Mutating an antibody Fv against an AbiEii/AbiGii family toxin

The target was a bacterial nucleotidyl transferase of the AbiEii/AbiGii toxin family, and the binder was an antibody Fv with a heavy chain (HC) and a light chain (LC). All structures and changes in binding were computed, and none was checked by experiment.

Target sequence: MTMLDGQSGVHASLARLGRRLLYEYADPIALVVCGGSALNVVGIAQRTTRDVDVLALAEETRGGVVLRTGSALPEAVVNAVARVGTDLGLRPDWLNMGPKDLVVIYGIPPGMLERLVRHQYGPSLTVFFIGRFDQVHFKVLAAADPHAQPHHMEDLNLRIKPSADELRAAVTWLLDRKTSPQFRARLKHVVNELGYEQAAADIP

Starting design: VH: DVHLQESGPGLVKPSQSLSLTCYVTGYSFKSDDILTWIRQFPGNKLEWMGYILGEGFIKYNPSLKNRISITRDTSKNQFFLKLNSVTAEDTASYYCAASYYEDGELKEYWGQGTTLTVSS VL: QIVLTQSPAIMSASPGEKVTLTCSASSTIHSLALYWYQQKPGSSPKLWIYSGSNLASGVPARFSGSGSGTSYSLTISSLEAEDGASYFCHQVSRGPLTFGGGTKLEIK

Co-folded model of the target and the binder:
Amino acid sequence: MTMLDGQSGVHASLARLGRRLLYEYADPIALVVCGGSALNVVGIAQRTTRDVDVLALAEETRGGVVLRTGSALPEAVVNAVARVGTDLGLRPDWLNMGPKDLVVIYGIPPGMLERLVRHQYGPSLTVFFIGRFDQVHFKVLAAADPHAQPHHMEDLNLRIKPSADELRAAVTWLLDRKTSPQFRARLKHVVNELGYEQAAADIP
Amino acid sequence: DVHLQESGPGLVKPSQSLSLTCYVTGYSFKSDDILTWIRQFPGNKLEWMGYILGEGFIKYNPSLKNRISITRDTSKNQFFLKLNSVTAEDTASYYCAASYYEDGELKEYWGQGTTLTVSS
Amino acid sequence: QIVLTQSPAIMSASPGEKVTLTCSASSTIHSLALYWYQQKPGSSPKLWIYSGSNLASGVPARFSGSGSGTSYSLTISSLEAEDGASYFCHQVSRGPLTFGGGTKLEIK
Repeated sequence: MTMLDGQSGVHASLARLGRRLLYEYADPIALVVCGGSALNVVGIAQRTTRDVDVLALAEETRGGVVLRTGSALPEAVVNAVARVGTDLGLRPDWLNMGPKDLVVIYGIPPGMLERLVRHQYGPSLTVFFIGRFDQVHFKVLAAADPHAQPHHMEDLNLRIKPSADELRAAVTWLLDRKTSPQFRARLKHVVNELGYEQAAADIP
Repeated sequence: DVHLQESGPGLVKPSQSLSLTCYVTGYSFKSDDILTWIRQFPGNKLEWMGYILGEGFIKYNPSLKNRISITRDTSKNQFFLKLNSVTAEDTASYYCAASYYEDGELKEYWGQGTTLTVSS
Repeated sequence: QIVLTQSPAIMSASPGEKVTLTCSASSTIHSLALYWYQQKPGSSPKLWIYSGSNLASGVPARFSGSGSGTSYSLTISSLEAEDGASYFCHQVSRGPLTFGGGTKLEIK
């Protein structure tokens, strides 16, 4: 089973996808990518990742980037992803919209669209990678999930190592969206595990 | 070690069909490889004729759409050009080319070309 | 169809000179969809620059590609005798795919 290795593996796979979309005359598409592949691209992590996690489709306008919240990948893109996967020994859905519901449920951190890292993979594929500051928001959310996978906390604790200010921004954003006592308890646990005991105590 | 070679008749009469084969050695077609036919007229003008992807998706130059057929045989690692109803204006050198990404780089290989003369 | 115009058709320059070859498109093309090919007499074209500014494998660093919209160029920062060839631009932005008429670069 082939995995996407570091920054160059992600770029190589996306370059093949972009070229295939171009020669099939697919409509140009823009994607917002998060997770391990985005961390690799922005230089924070150097770990193997299973796939490219698409948070949302996007559109570039004169006024900036606009999200197409809730939109699915077009069939032509799904097919191209699968065929590139076959050629590279990847899963047929190595690029997928697994986290798309996060945006529908929680929206996005303030100012995220101005902080995206843009990469062009030919005329037909643009990818916006979520940078460090905003990744902290989504990683803290993922780590506070009742069914959280261990790697979310590992990424926060060993690789990202959020500053107090970064963590405070993420906590503030999440508390505006979720107020249940159970979620607050899990959030306190995540913040405390990162070594910020006073910040954890300050969560209501 | 990748090598492409065109093969076909050097002379064709007007109104007949041209058939060319591209023989590829040194690698095997993958589904997203771009397999292209290009011709170069006297005076050196290049014209894209069309391409087929390794898995079979095809695009043709609209100027040729009623006369051209591009196919491939993955088991033989070959792809083909057929051009119907040729005229003297089809006299050119015909090239096959294959392009694909390898290790993040675009690779592209052309055959040596074969000259087709259409004479009455 | 997008017409690519390369002017002049023939250019002469001496080793060591900076040379700029131009390619003008009849309508806007995506900058990453503009390619350059080198062809020497008796040989097939070779991919030289792809996706705007990426050098193909084995292409010397003295070559560069740039441009946007309808105006593109290939630049040789310091000409070498081996650079004498015909150079073609090629667009894959919009079907049908097209080539420029080429510029023949002659070494003095």

Numbering runs sequentially along each chain and follows no antibody scheme. In the starting model, HC S31, D32 and E55 faced a charged helical patch formed by target R16, R20, R83 and D87, while HC S99 and Y101 met target R19. HC I34, HC Y51 and LC V92 gathered around target Y23, and HC F57 and K59 lay against target E24 and Y25. LC H30 and L32 reached target Q120, G122 and P123. This design was the first parent sequence, meaning the best so far, from which a variant was made and against which it was judged.

1. Scoring HC I34Y, in CDR-H1, suggested much poorer binding. The isoleucine had rested against target Y23, and the variant could not be placed reliably. A tyrosine ring was probably too large for that space.

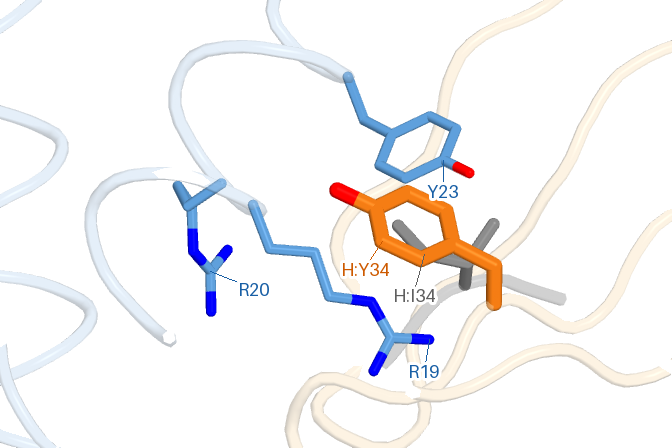
HC I34Y beside target R19, R20 and Y23, with the old side chain gray, the new one orange and target residues blue. In every panel, a dashed line is a polar contact in that particular model; the text goes by what most predictions agree on, which may be fewer bonds.

2. With HC S99V and LC H30D together, the predicted interaction suffered badly. The serine, in CDR-H3, had hydrogen-bonded to target R19, and the histidine, in CDR-L1, had touched target Q120 and P123. No dependable pose emerged, and either the missing hydroxyl or the missing ring could have been responsible.

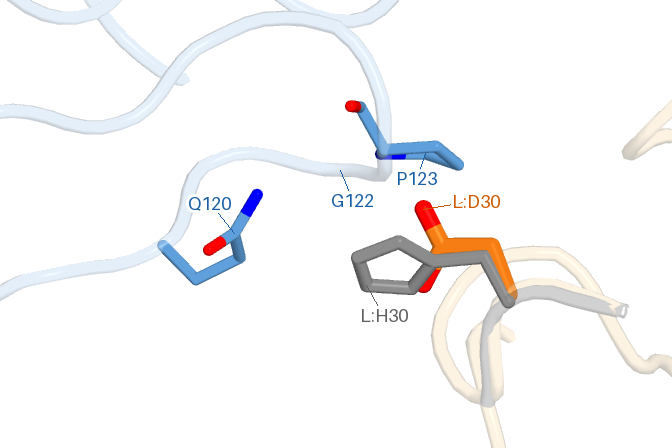
LC H30D, overlaid on the parent pose, near target Q120, G122 and P123.

3. Per the model, binding after HC S99Y fell steeply. The serine's hydrogen bonds to target R19 gave way to an uncertain pose. Tyrosine also has a hydroxyl but carries it much farther out, so this site may need a residue both small and polar.

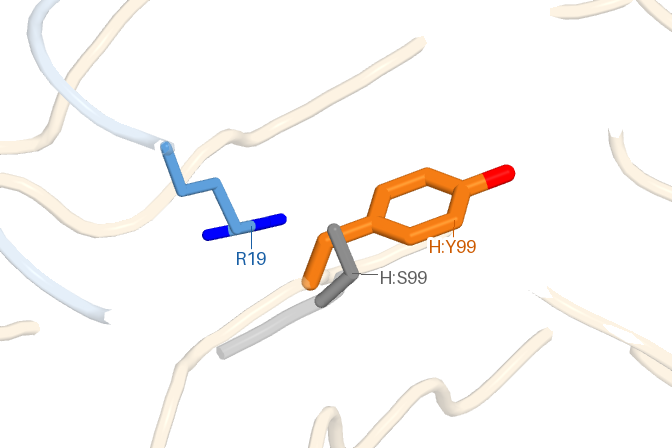
HC S99Y, overlaid on the parent pose, beside target R19.

4. Scoring HC S31N with HC D32E suggested poorer binding. Both original CDR-H1 residues had hydrogen-bonded to target D87, and the aspartate had formed a salt bridge with target R16. Longer side chains may have upset this spacing, but the variant's placement was unresolved and neither mutation was tested alone.

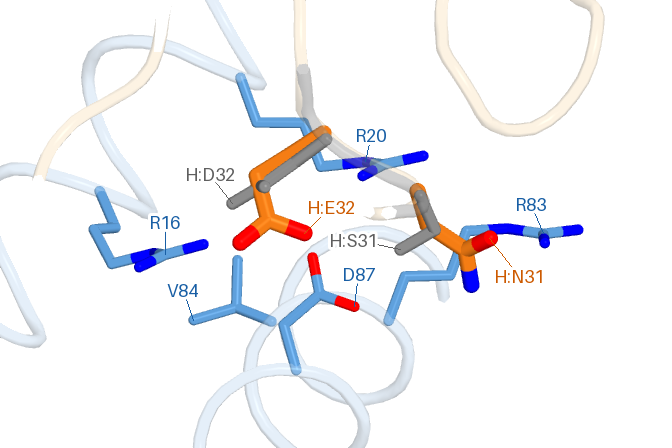
HC S31N and D32E, overlaid on the parent pose, with target R16, R20, R83 and D87.

5. The modelled interaction with the HC E55D variant benefited greatly. In CDR-H2, glutamate had bridged to target R20 and R83 but lay near the like charge of target E24. Aspartate, one carbon shorter, kept the R20 salt bridge and avoided E24, plausibly relieving repulsion. HC L53 also gained contact with target Y23, although HC S31 lost its backbone hydrogen bonds. This became the parent sequence.

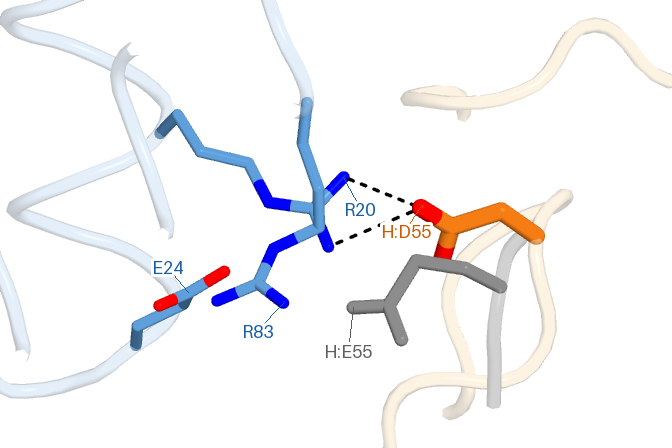
HC E55D among target R20, E24 and R83.

6. After HC D32Y and HC D55Y, computed binding moved sharply downward. The aspartates had paired with target R16 and R20, respectively, and the variant had no trustworthy pose. Bulky neutral rings presumably could not replace two salt bridges, though each mutation's share was unknown.

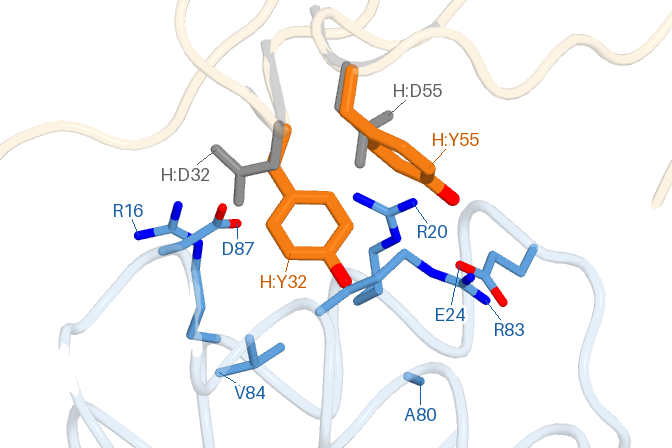
HC D32Y and D55Y, overlaid on the parent pose, with target R16, R20, E24, R83 and D87.

7. Scoring HC Y101F, in CDR-H3, pointed to weaker binding. Both rings lay against target R19, so the contacts did not explain why removing the hydroxyl mattered.

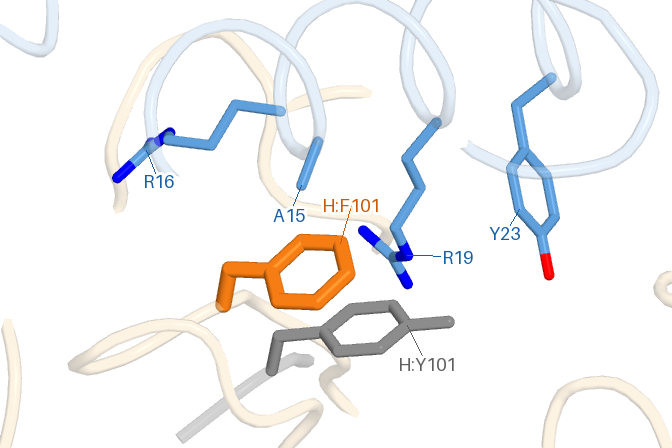
HC Y101F with target A15, R16, R19 and Y23.

8. The predicted interaction with the HC D32Q variant suffered heavily. Aspartate had paired with target R16 despite sitting near the acidic target D87, whereas glutamine left the pose uncertain. Designs carrying glutamate or tyrosine here had also lost ground, consistent with a need for both short reach and negative charge.

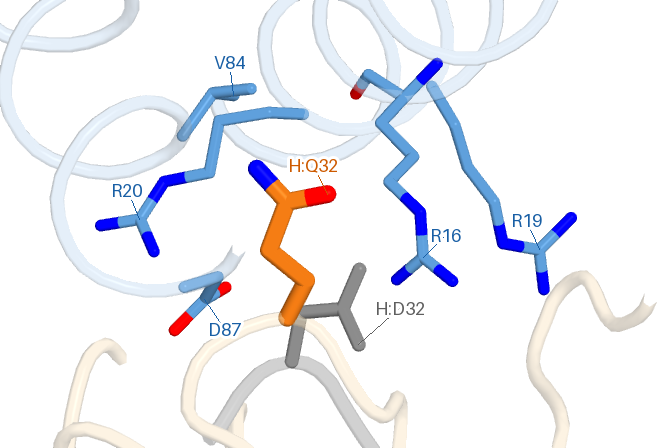
HC D32Q with target R16, R19, R20 and D87.

9. Per the model, binding after HC K59R moved neither up nor down appreciably. The CDR-H2 lysine had leaned on target E24 and Y25. Arginine kept the Y25 contact and hydrogen-bonded to the E24 backbone, apparently an even trade between long cationic side chains. The parent sequence kept its lysine.

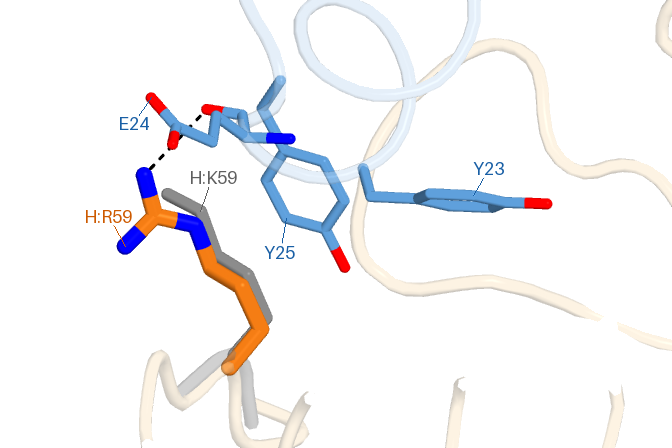
HC K59R beside target Y23, E24 and Y25.

10. Scoring LC A33V, in CDR-L1, suggested poorer binding. Valine kept alanine's contact with target P123 and added target L22, but HC D32, L53 and K59 lost packing against target R16, Y23 and E24. The extra bulk may have shifted the Fv.

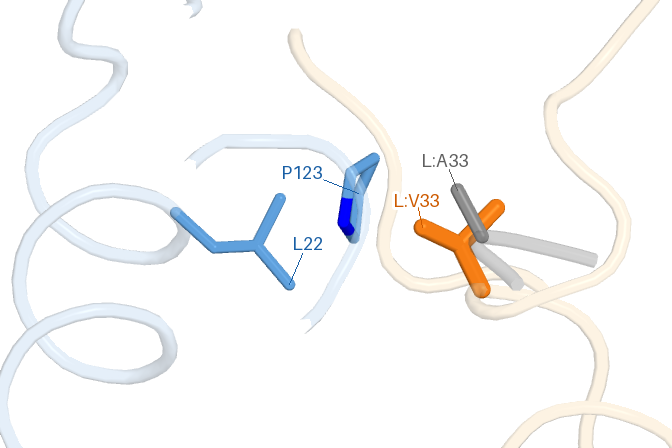
LC A33V beside target L22 and P123.

11. With HC L53Y, the modelled interaction suffered. Either side chain at this CDR-H2 site touched target R20 and Y23, but with tyrosine, packing was lost between HC D32 and target R16 and between LC A33 and target P123. Accommodating the ring perhaps loosened the fit elsewhere.

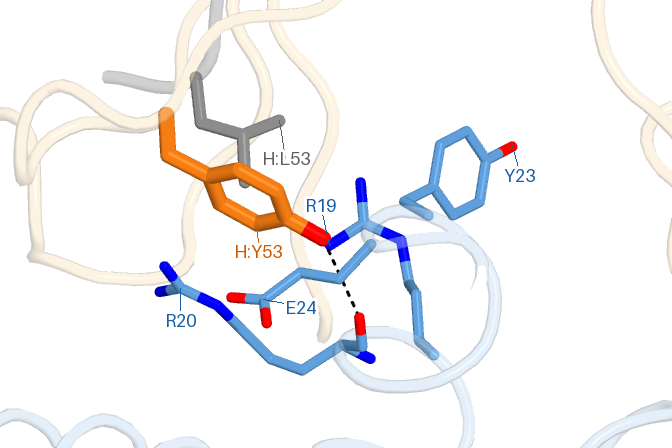
HC L53Y with target R19, R20, Y23 and E24.

12. After HC K59M and LC L97I, computed binding stayed about level with the parent sequence. Methionine held on to target Y25 but not E24, while the CDR-L3 isoleucine, like the leucine before it, only grazed the target. The charge at HC 59 therefore seemed dispensable. Neither mutation was kept.

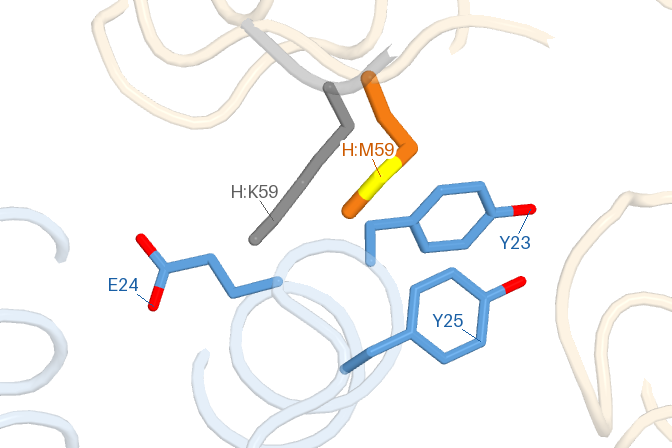
HC K59M beside target Y23, E24 and Y25.

13. Scoring LC S93W, in CDR-L3, suggested better binding. Serine had made no lasting contact, whereas tryptophan reached target P28 and P123. Proline rings make good partners for aromatic faces, which probably accounted for the gain. LC W93 joined HC D55 in the parent sequence.

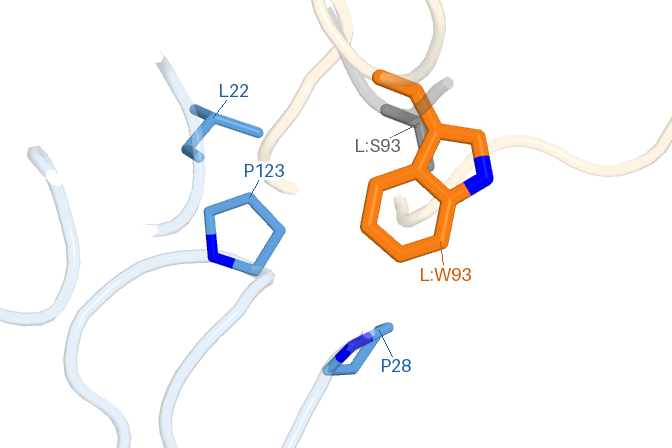
LC S93W with target L22, P28 and P123.

14. The predicted interaction with the HC D55N variant suffered severely. Aspartate's salt bridge to target R20 vanished, and asparagine merely brushed target R20, E24 and R83. Because the two side chains are nearly the same size, charge was the likely cause.

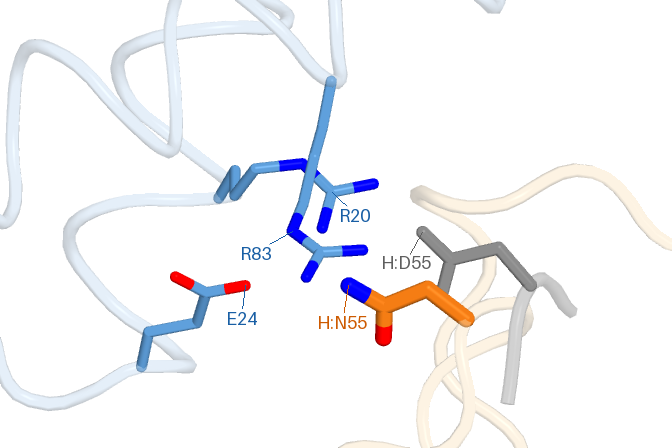
HC D55N among target R20, E24 and R83.

15. Per the model, binding after HC K59S moved downward. Serine touched target Y25 and even hydrogen-bonded to it, but lysine's contact with target E24 was gone, as was some packing elsewhere. Since arginine and methionine had been tolerated, a long side chain seemed to be what mattered.

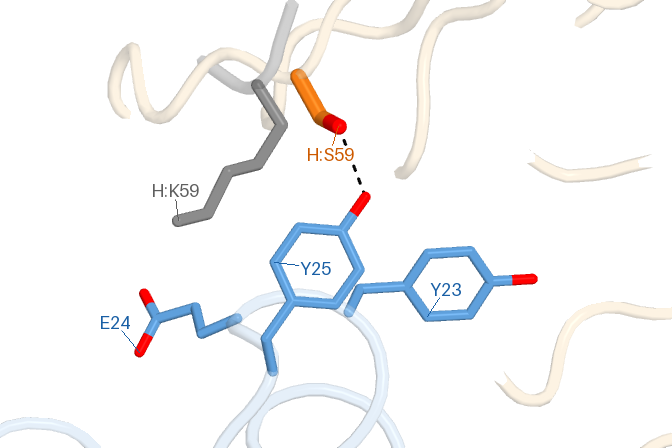
HC K59S beside target Y23, E24 and Y25.

16. Scoring LC G95I, in CDR-L3, suggested essentially unchanged binding. Isoleucine settled against target Y25, which glycine had hardly reached, but lost HC packing on target R16, Y23 and E24 may have offset this. The parent sequence stayed as it was.

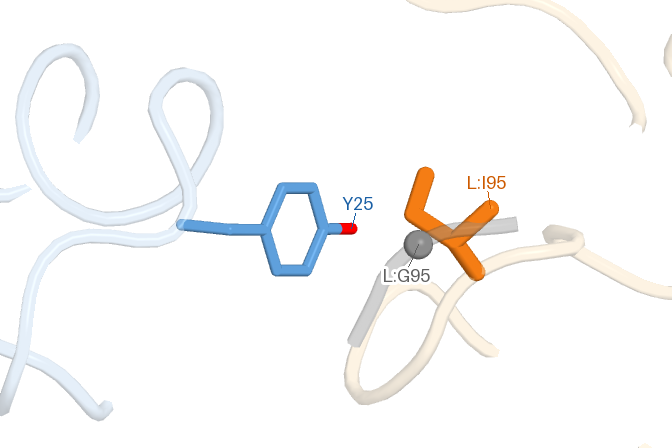
LC G95I beside target Y25.

17. With HC I34P and LC G95I together, the modelled interaction benefited. Proline preserved the contact with target Y23, and its compact ring may have fitted where tyrosine had not. Target Y25 gained packing from LC I95 and L97 and a backbone hydrogen bond with LC V92. As LC G95I alone had been neutral, the proline appeared to be needed, either on its own account or in cooperation with it. Both mutations were kept.

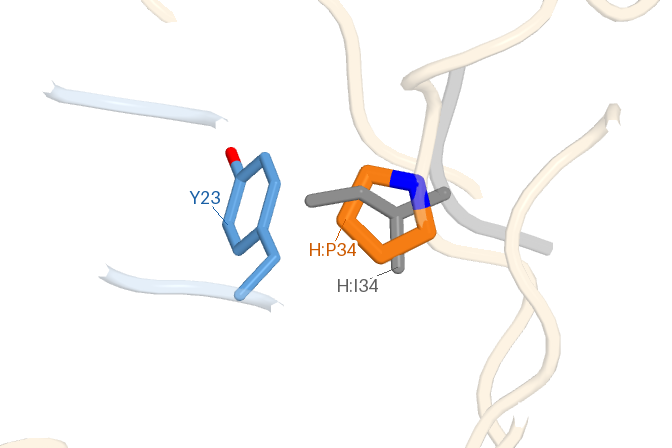
HC I34P beside target Y23.

The best design overall carried HC I34P, HC E55D, LC S93W and LC G95I. It was predicted to bind far better than the start, and its interface was modelled with confidence.

Final design: VH: DVHLQESGPGLVKPSQSLSLTCYVTGYSFKSDDPLTWIRQFPGNKLEWMGYILGDGFIKYNPSLKNRISITRDTSKNQFFLKLNSVTAEDTASYYCAASYYEDGELKEYWGQGTTLTVSS VL: QIVLTQSPAIMSASPGEKVTLTCSASSTIHSLALYWYQQKPGSSPKLWIYSGSNLASGVPARFSGSGSGTSYSLTISSLEAEDGASYFCHQVWRIPLTFGGGTKLEIK

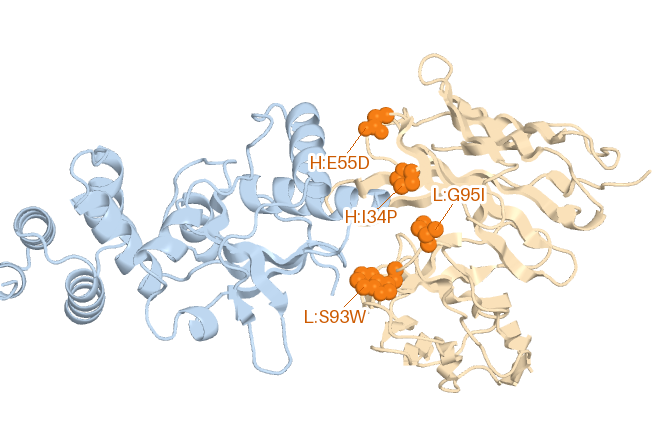
The whole final complex, with the target pale blue, the binder pale orange and side chains that differ from the start as orange spheres.

Against this target, the predictions favored short acidic side chains facing the helical arginines, with HC D32 on target R16 and HC D55 on target R20. Near target R19 they favored keeping the small, polar HC S99 and the tyrosine at HC 101. Target Y23 was best served by proline at HC 34 and leucine at HC 53, alongside the unvaried HC Y51. Target Y25 suited a long side chain at HC 59, apparently charged or not, and accepted isoleucine at LC 95, which figured in a gain only together with HC P34. Target P28 and P123 favored a broad aromatic ring at LC 93.

The predictions argued against neutralizing or lengthening the two aspartates, shortening HC 59 to serine, enlarging LC A33, and placing tyrosine at HC 34, 53 or 99. Added bulk paid off most clearly where it reached target surface from a position that had made no steady contact.